# Antibody substitutions against a laminin G domain

The target is a laminin G domain-containing protein from Pleocyemata, possibly a single domain of it.

Target sequence: MGASGWLWWCLAMPLAASRALGFLIEGSPTSFAQFPRWVPGTNGSLEFEFSTREPDGLLLYTDDGGSYEFFELKLVEGAVRLHYNTGGGARLLTAGRGLHDGAWHRVRVTRRLEQTHLTVDDEVETRVVKSLNHEFGNPDTNSFVYLGGLPLLLTRQVGNRLTLPVVTLEPRFAGQLRGLTYTRGDGLARSQNMIASQVSHSPCS

Starting antibody Fv, with each chain numbered sequentially: VH: EVQLVESGGGLVQPGGSLRLSCAASGFTLNRHEMHWVRQAPGKGLEWVASINVYRGRTSYADSVKGRFTISADTSKNTAYLQMNSLRAEDTAVYYCARLEQTSFAYWGQGTLVTVSS VL: DIQMTQSPSSLSASVGDRVTITCRASQSIYNDLAWYQQKPGKAPKLLIYSASNLQSGVPSRFSGSRSGTDFTLTISSLQPEDFATYYCQQSGDYPFTFGQGTKVEIK

Structure prediction before any mutation:
Amino acid sequence: MGASGWLWWCLAMPLAASRALGFLIEGSPTSFAQFPRWVPGTNGSLEFEFSTREPDGLLLYTDDGGSYEFFELKLVEGAVRLHYNTGGGARLLTAGRGLHDGAWHRVRVTRRLEQTHLTVDDEVETRVVKSLNHEFGNPDTNSFVYLGGLPLLLTRQVGNRLTLPVVTLEPRFAGQLRGLTYTRGDGLARSQNMIASQVSHSPCS
Amino acid sequence: EVQLVESGGGLVQPGGSLRLSCAASGFTLNRHEMHWVRQAPGKGLEWVASINVYRGRTSYADSVKGRFTISADTSKNTAYLQMNSLRAEDTAVYYCARLEQTSFAYWGQGTLVTVSS
Amino acid sequence: DIQMTQSPSSLSASVGDRVTITCRASQSIYNDLAWYQQKPGKAPKLLIYSASNLQSGVPSRFSGSRSGTDFTLTISSLQPEDFATYYCQQSGDYPFTFGQGTKVEIK
């Protein structure tokens, strides 16, 4: 492809194709990418891929509208940490190490009633909590899914509404993200379209 | 300031019933999990029941399942423990507590329930 | 159910002594362990949450640590107000369970 053909490709590419290539987040105080609500109920999963050289960063955040339940995925010292509450208090799962190597890594969170699985590449960590809750939030109140960071005003609102001191929503992710996909029960995986962002898109850079 | 105040304890015969109340102030119940923990005289702590007030979901220790019912009334900002078919072994101080993460940072003063003939 | 084996059941110590209390969980509970202090006629008071984090307002002479399924509460220099009963509590899964307690008494 010549340089002029490459530029035409970027301008003419359909939106779905550009999402498949991923996007870049610079890790500014205001960077974020917003995606449709995730309503998994008691069975469901979400997954995405990331690539970074930074050992720390907020990968994903979503909640039940700010009442009690949430999922927070962070890179912490090169490992993926899932911090979540679906009832019975906040829990932690950690998987992987050295994931800030610039390669693409796949993250999946799977919920099967009492079981929560964090899968990072080939490593699976599982927590079983015999808890009252069998659903995450509900369709009317669940927040959007945010990758890489939250809008500044929303970061302040979440911090003021959550009483859980370990949910810090910092630092913002710097690197690339792609392939956000939700699966409900035994249904097909559905790629998600970005709704809004303050990021740099990587497919043409 | 967060406060929890239990009431409704007292003396009751075996097979009887009591309802305990836990009045909350300084926060709204609808965003929290509330728990009951009991302590028999001279004994250790035993978890009894919990309610996720936002979801209305409950859990019970096996020792009380089918006899006790935990509930909440958000308009009164109060949690309840309905205790039926009481037995001598239910004699204890009953505490309500608010879950912070997975730990109980806030407790009431406790209310004594005595089950005897 | 997850069993918590707490030891010792009681101990005698003098003001200024270093005191250690241990709890062992019957299975992995990650860091989901709390330590409480209880004085006669009072509700339990949270000292340590998530195995090693000091609760706000608790003196720094209290500390918690974890090694696998073994958890330790340490009082670095015992004070007169520290004579009480101490409990560990796991929250790794329901039902939440407590250790049997450790009574710390004046020697």

All structures and effects here are computed from predicted interfaces, not measured.

## The heavy-chain loops

What does heavy-chain R57G do? Arg57, in CDR-H2, only grazes the target's Leu132 and Asn133.

Prediction: The candidate binds worse, and the starting antibody remains the working design. Glycine stays marginally in touch with the same residues, while light-chain Asp93 loses the target's Val129. These contacts explain little, though glycine may loosen the loop.

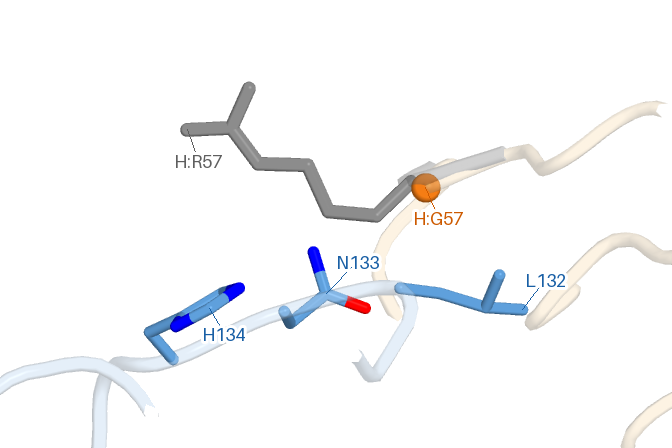
Heavy-chain R57G near target Leu132 and Asn133, with the old side chain gray, the new one orange and target residues blue. These views use one predicted model apiece and draw its polar contacts as dashes; only those that persist from model to model count as bonds in the text.

How does heavy-chain E33D + E100N fare? Glu33, in CDR-H1, lies against the target's Tyr68 and hydrogen-bonds to its Gly88 backbone. Glu100, in CDR-H3, brushes target Thr163.

Prediction: The modelled interface improves, and this becomes the working design. Asp33 keeps the Gly88 bond and adds bonds to Tyr68 and the Gly89 backbone. Asn100 remains peripheral, but its neighbour Gln101 now reaches target Tyr68 and Asn85. A shorter acid may fit the glycine-rich loop more neatly, although the two substitutions cannot be credited separately.

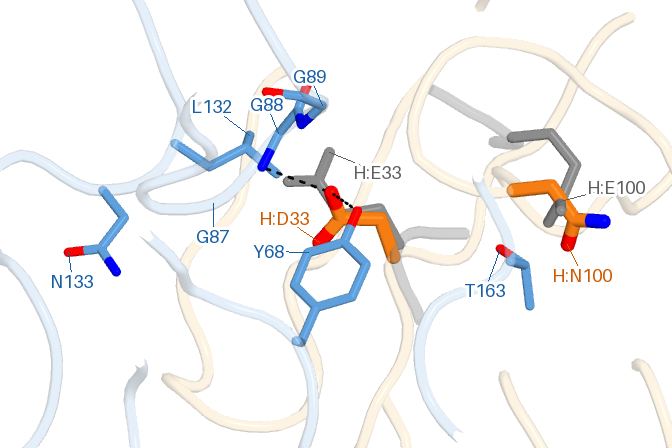
Heavy-chain E33D + E100N with target Tyr68, Gly88, Gly89 and Thr163.

What about heavy-chain Y54S + T102P? Tyr54, in CDR-H2, skims the target's Asp64, Glu69, Asn138 and Thr141, while Thr102, in CDR-H3, rests on its Leu164.

Prediction: Binding is much worse. Ser54 has no lasting contact, Pro102 just reaches target Ala90, and heavy-chain Gln101 loses its hydrogen bonds to Asn85 and Ala90. Proline may distort CDR-H3, but removing the tyrosine ring could also contribute.

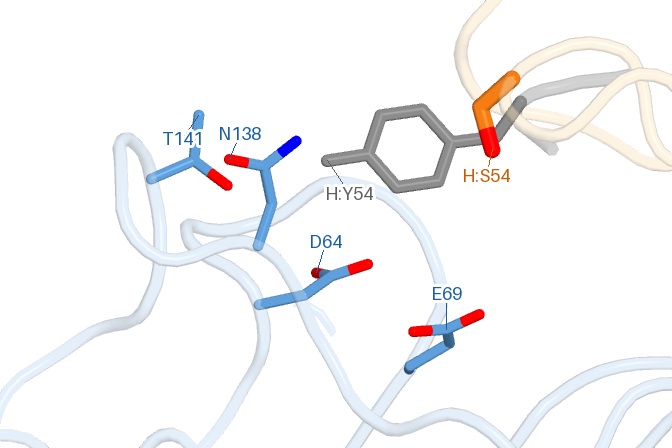
Heavy-chain Y54S with target Asp64, Glu69, Asn138 and Thr141.

## The light chain and neighbouring CDR-H2

What follows from light-chain D32G + Y94E? Asp32, in CDR-L1, forms a salt bridge with the target's Arg127. Tyr94, in CDR-L3, hydrogen-bonds to the target's Gly88 backbone and also contacts Lys130 and Leu132.

Prediction: The pair is tolerated, with about the same outcome, and is not carried forward. Neither new residue holds a steady contact. The antibody settles into a different position, where heavy-chain Tyr54 bonds to target Asn133 and Gly137, perhaps offsetting the losses.

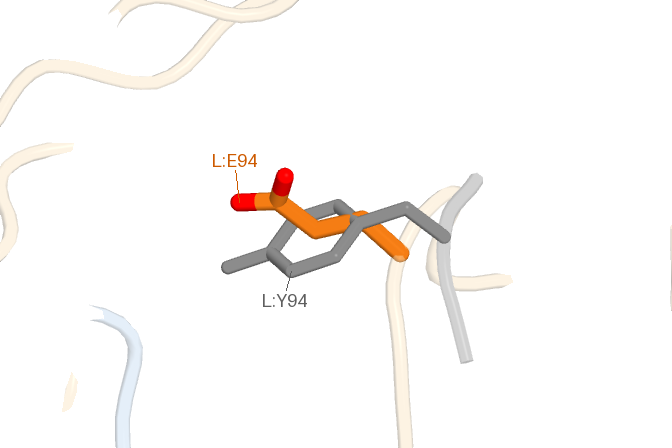
Light-chain Y94E, with the old binder overlaid on the new pose and no target residue near enough to draw.

What happens with light-chain D93L? Asp93, in CDR-L3, sits against the target's Val129 and Lys130 and hydrogen-bonds to the Lys130 backbone.

Prediction: The modelled interface deteriorates sharply. Leucine still touches Lys130, but the bond and the Val129 contact disappear, and heavy-chain Gln101 lets go of target Tyr68 and Asn85. The position seems to need a well-placed hydrogen-bond acceptor, which leucine's side chain lacks.

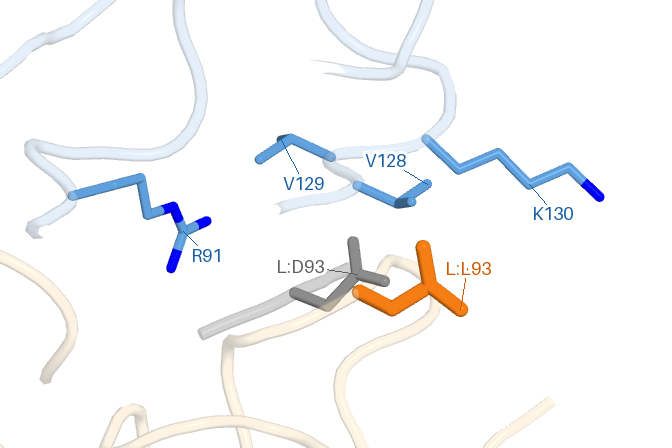
Light-chain D93L beside target Val129 and Lys130.

How does heavy-chain S50V turn out? Ser50, in CDR-H2, makes only glancing contact with the target's Leu132.

Prediction: It is strongly damaging. Valine does nestle against Leu132, but heavy-chain Asn52 loses that residue, and Gln101 again parts from target Tyr68 and Asn85. The branched side chain may nudge the loops out of alignment at a cost greater than the hydrophobic gain.

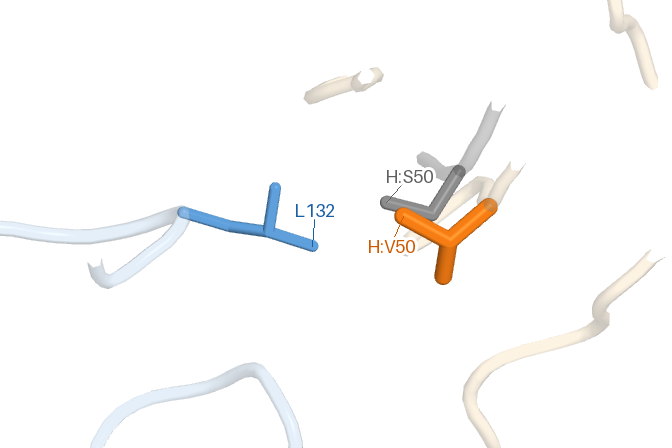
Heavy-chain S50V next to target Leu132.

And light-chain D93E? This lengthens the acid that contacts the target's Val129 and bonds to its Lys130 backbone.

Prediction: This candidate binds far worse. Like leucine, glutamate touches Lys130 without the backbone bond, and heavy-chain Gln101 suffers the same losses. Charge alone is therefore insufficient, and aspartate's shorter reach probably places the acceptor where it is needed.

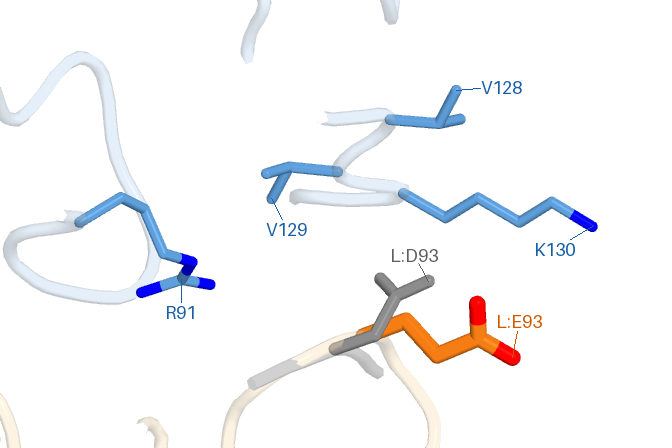
Light-chain D93E beside target Val129 and Lys130.

What comes of heavy-chain S59P + light-chain G92L? Ser59, in CDR-H2, touches the target's Leu132. The backbone of Gly92, in CDR-L3, hydrogen-bonds to target Arg91 and Arg127.

Prediction: The modelled interface deteriorates greatly. Pro59 makes no stable contact, and Leu92 keeps Arg91 but loses Arg127. Proline could strain CDR-H2, and leucine could crowd a close backbone approach, so either may be responsible.

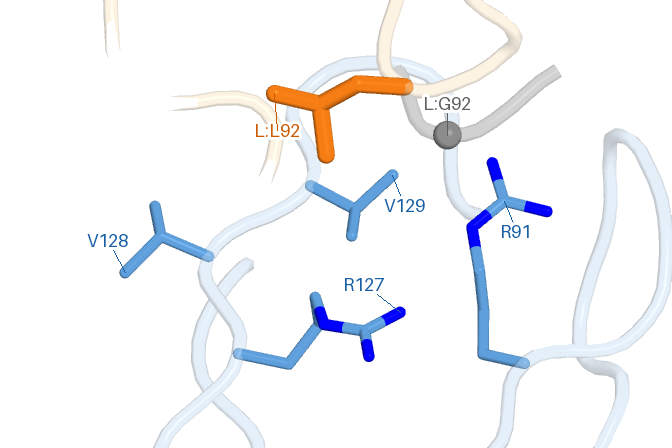
Light-chain G92L with target Arg91, Arg127, Val128 and Val129.

What is the effect of light-chain S91D? Ser91, in CDR-L3, uses its backbone to hydrogen-bond to the target's Arg91.

Prediction: Binding is far worse, and the antibody can no longer be placed reliably on the target. An acid near an arginine looks attractive, but the original bond needs no charged side chain. Aspartate might disturb the loop, though no dependable contacts are available to show this.

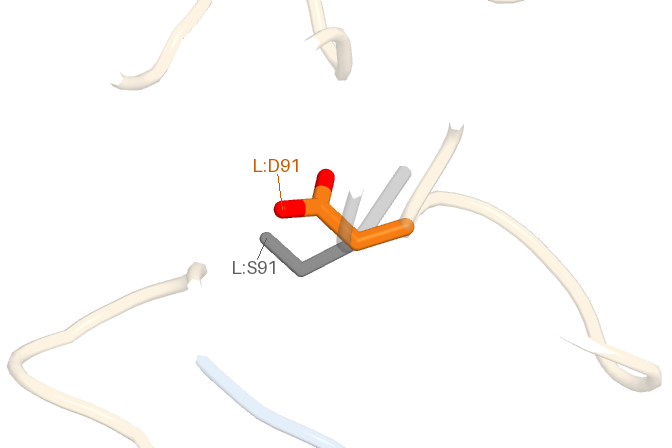
Light-chain S91D, with no target residue close enough to draw.

## The loops facing the target's Tyr68 and Arg91

How does heavy-chain D33S + Q101P fare? Asp33 bonds to the target's Tyr68, Gly88 and Gly89. Gln101 lies against target Tyr68 and Leu164, bonds to Asn85 and pairs backbones with Ala90.

Prediction: The pair is severely damaging and yields no trustworthy binding arrangement. Serine removes the carboxylate, while proline lacks both glutamine's side-chain amide and a backbone NH. Two polar anchors probably fail together, leaving their individual importance unresolved.

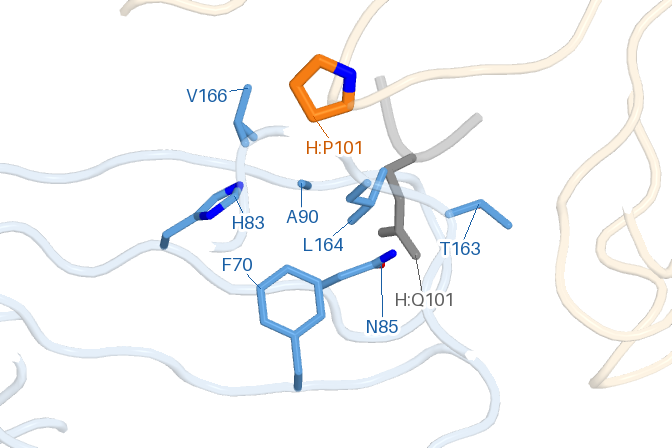
Heavy-chain Q101P with target Phe70, Asn85, Ala90 and Leu164.

What does heavy-chain N52Y bring? Asn52, in CDR-H2, rests against the target's Leu132.

Prediction: The substitution is advantageous and joins the working design. Tyr52 retains Leu132, extends to target Tyr68, Glu69 and Gly87, and hydrogen-bonds to Glu69. Heavy-chain Arg31 also gains a salt bridge to target Asp64, although some contacts with Leu164 are lost. The ring likely fills space that asparagine leaves empty, with its hydroxyl suited to the acidic edge.

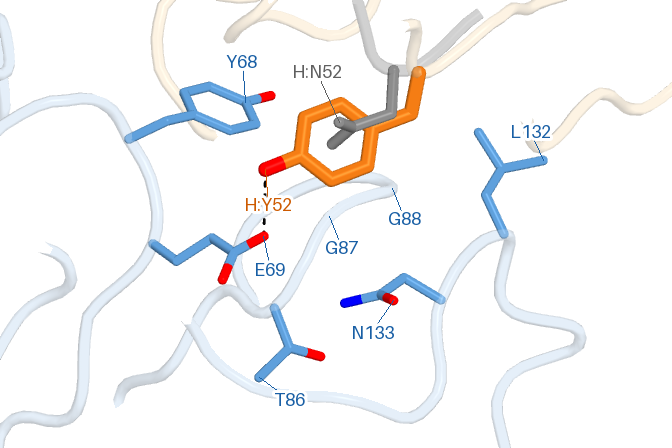
Heavy-chain N52Y among target Tyr68, Glu69, Gly87 and Leu132.

What happens with heavy-chain H32F + Q101I? His32, in CDR-H1, leans on the target's Tyr68. Gln101 now contacts target Tyr68, Phe70 and Leu164, with hydrogen bonds to Asn85 and the backbones of Tyr68 and Ala90.

Prediction: The candidate binds worse. Phe32 meets target Thr163 instead of Tyr68. Ile101 keeps the Ala90 pairing and touches Leu164 and Pro165, but cannot make side-chain hydrogen bonds. Nonpolar contacts seem a poor exchange for that network, though either substitution may carry the cost.

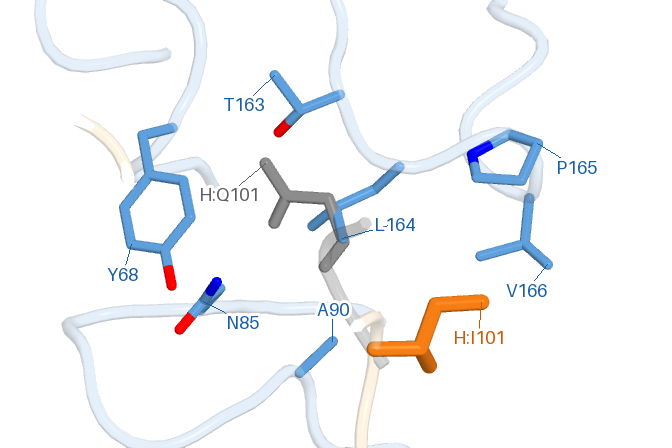
Heavy-chain Q101I with target Tyr68, Asn85, Ala90, Leu164 and Pro165.

How about heavy-chain R31F? Arg31, in CDR-H1, has its salt bridge to the target's Asp64 and also touches Ser67.

Prediction: The modelled interface deteriorates. Phenylalanine merely brushes Ser67 and Tyr68. It apparently gives up a charge pair without finding a hydrophobic surface in return.

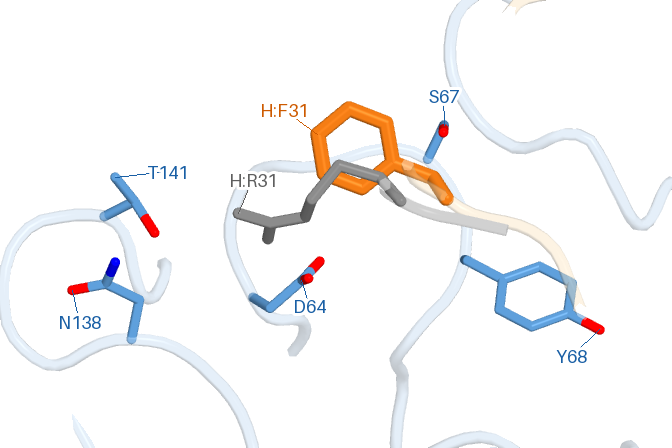
Heavy-chain R31F near target Asp64, Ser67 and Tyr68.

What does heavy-chain T102N do? In the current working design, Thr102 sits against the target's Val166.

Prediction: It is tolerated, leaving binding essentially unchanged, and Thr102 stays. Asparagine makes only faint contact with target Ala90, and heavy-chain Asp33 and Gln101 shed some contacts. The Val166 contact appears dispensable, so the earlier trouble with Y54S + T102P more likely reflects proline or the missing tyrosine.

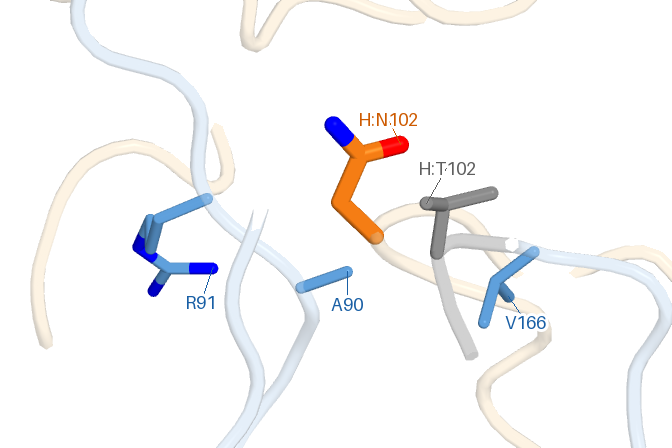
Heavy-chain T102N with target Ala90, Arg91 and Val166.

What results from light-chain G92I? Gly92 still bonds through its backbone to the target's Arg91 and Arg127.

Prediction: Binding is worse, so the working design stands. Isoleucine gains contact with target Val129 but, like leucine before it, loses the Arg127 bond. Tested alone, it supports the idea that bulk here disturbs the backbone's approach.

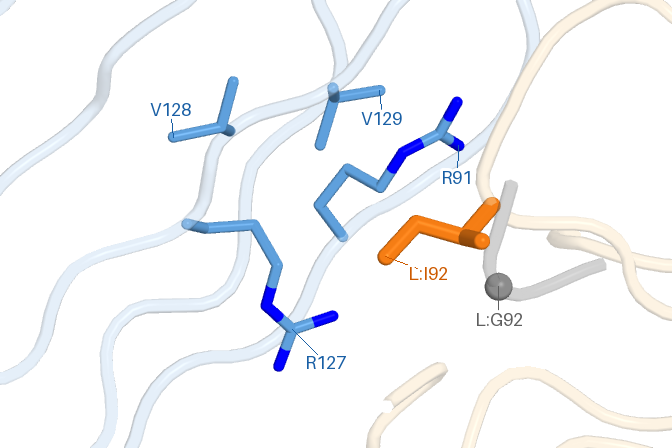
Light-chain G92I with target Arg91, Arg127 and Val129.

## The whole interface

The best design carries heavy-chain E33D + N52Y + E100N and an unchanged light chain. Its interface is modelled with confidence, and it is predicted to bind far better than the starting antibody.

Final sequence: VH: EVQLVESGGGLVQPGGSLRLSCAASGFTLNRHDMHWVRQAPGKGLEWVASIYVYRGRTSYADSVKGRFTISADTSKNTAYLQMNSLRAEDTAVYYCARLNQTSFAYWGQGTLVTVSS VL: DIQMTQSPSSLSASVGDRVTITCRASQSIYNDLAWYQQKPGKAPKLLIYSASNLQSGVPSRFSGSRSGTDFTLTISSLQPEDFATYYCQQSGDYPFTFGQGTKVEIK

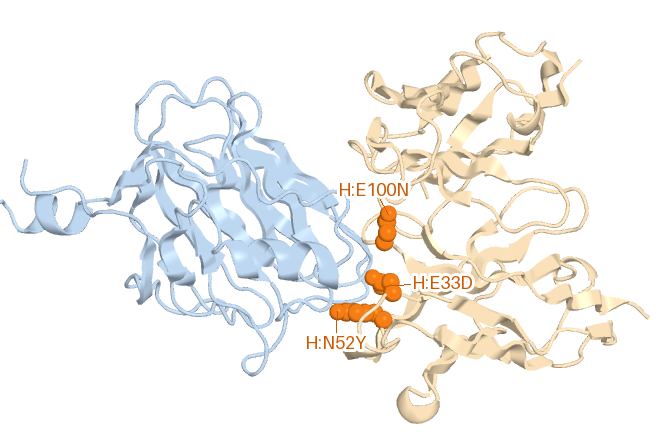
The final complex, with the target pale blue, the binder pale orange and side chains that differ from the start as orange spheres.

The predictions favor a heavy chain that surrounds the target's Tyr68 and glycine-rich loop with precisely placed polar groups. Asp33 supplies a short acid, Tyr52 a ring with a hydroxyl for Glu69, and Gln101 an amide for Asn85, although positions 33 and 101 are only tested in paired substitutions. Positive charge suits the acidic patch, where heavy-chain Arg31 pairs with target Asp64, and Arg55 with Glu69 and Glu135.

On the light chain, they favor Ser91 and Gly92, whose backbones engage the target's arginines, and aspartate at 93 for the Lys130 backbone. Heavy-chain position 102 accepts asparagine, and light-chain Asp32 and Tyr94 can be replaced together, though with a shift in pose.

The predictions argue against bulk at light-chain 92, an acid at 91, and leucine or glutamate at 93. On the heavy chain, they disfavor phenylalanine at 31, valine at 50 and glycine at 57. Every proline-bearing candidate also fares much worse, though each carries a second substitution. Added size looks most useful where it preserves existing hydrogen bonds and brings one of its own.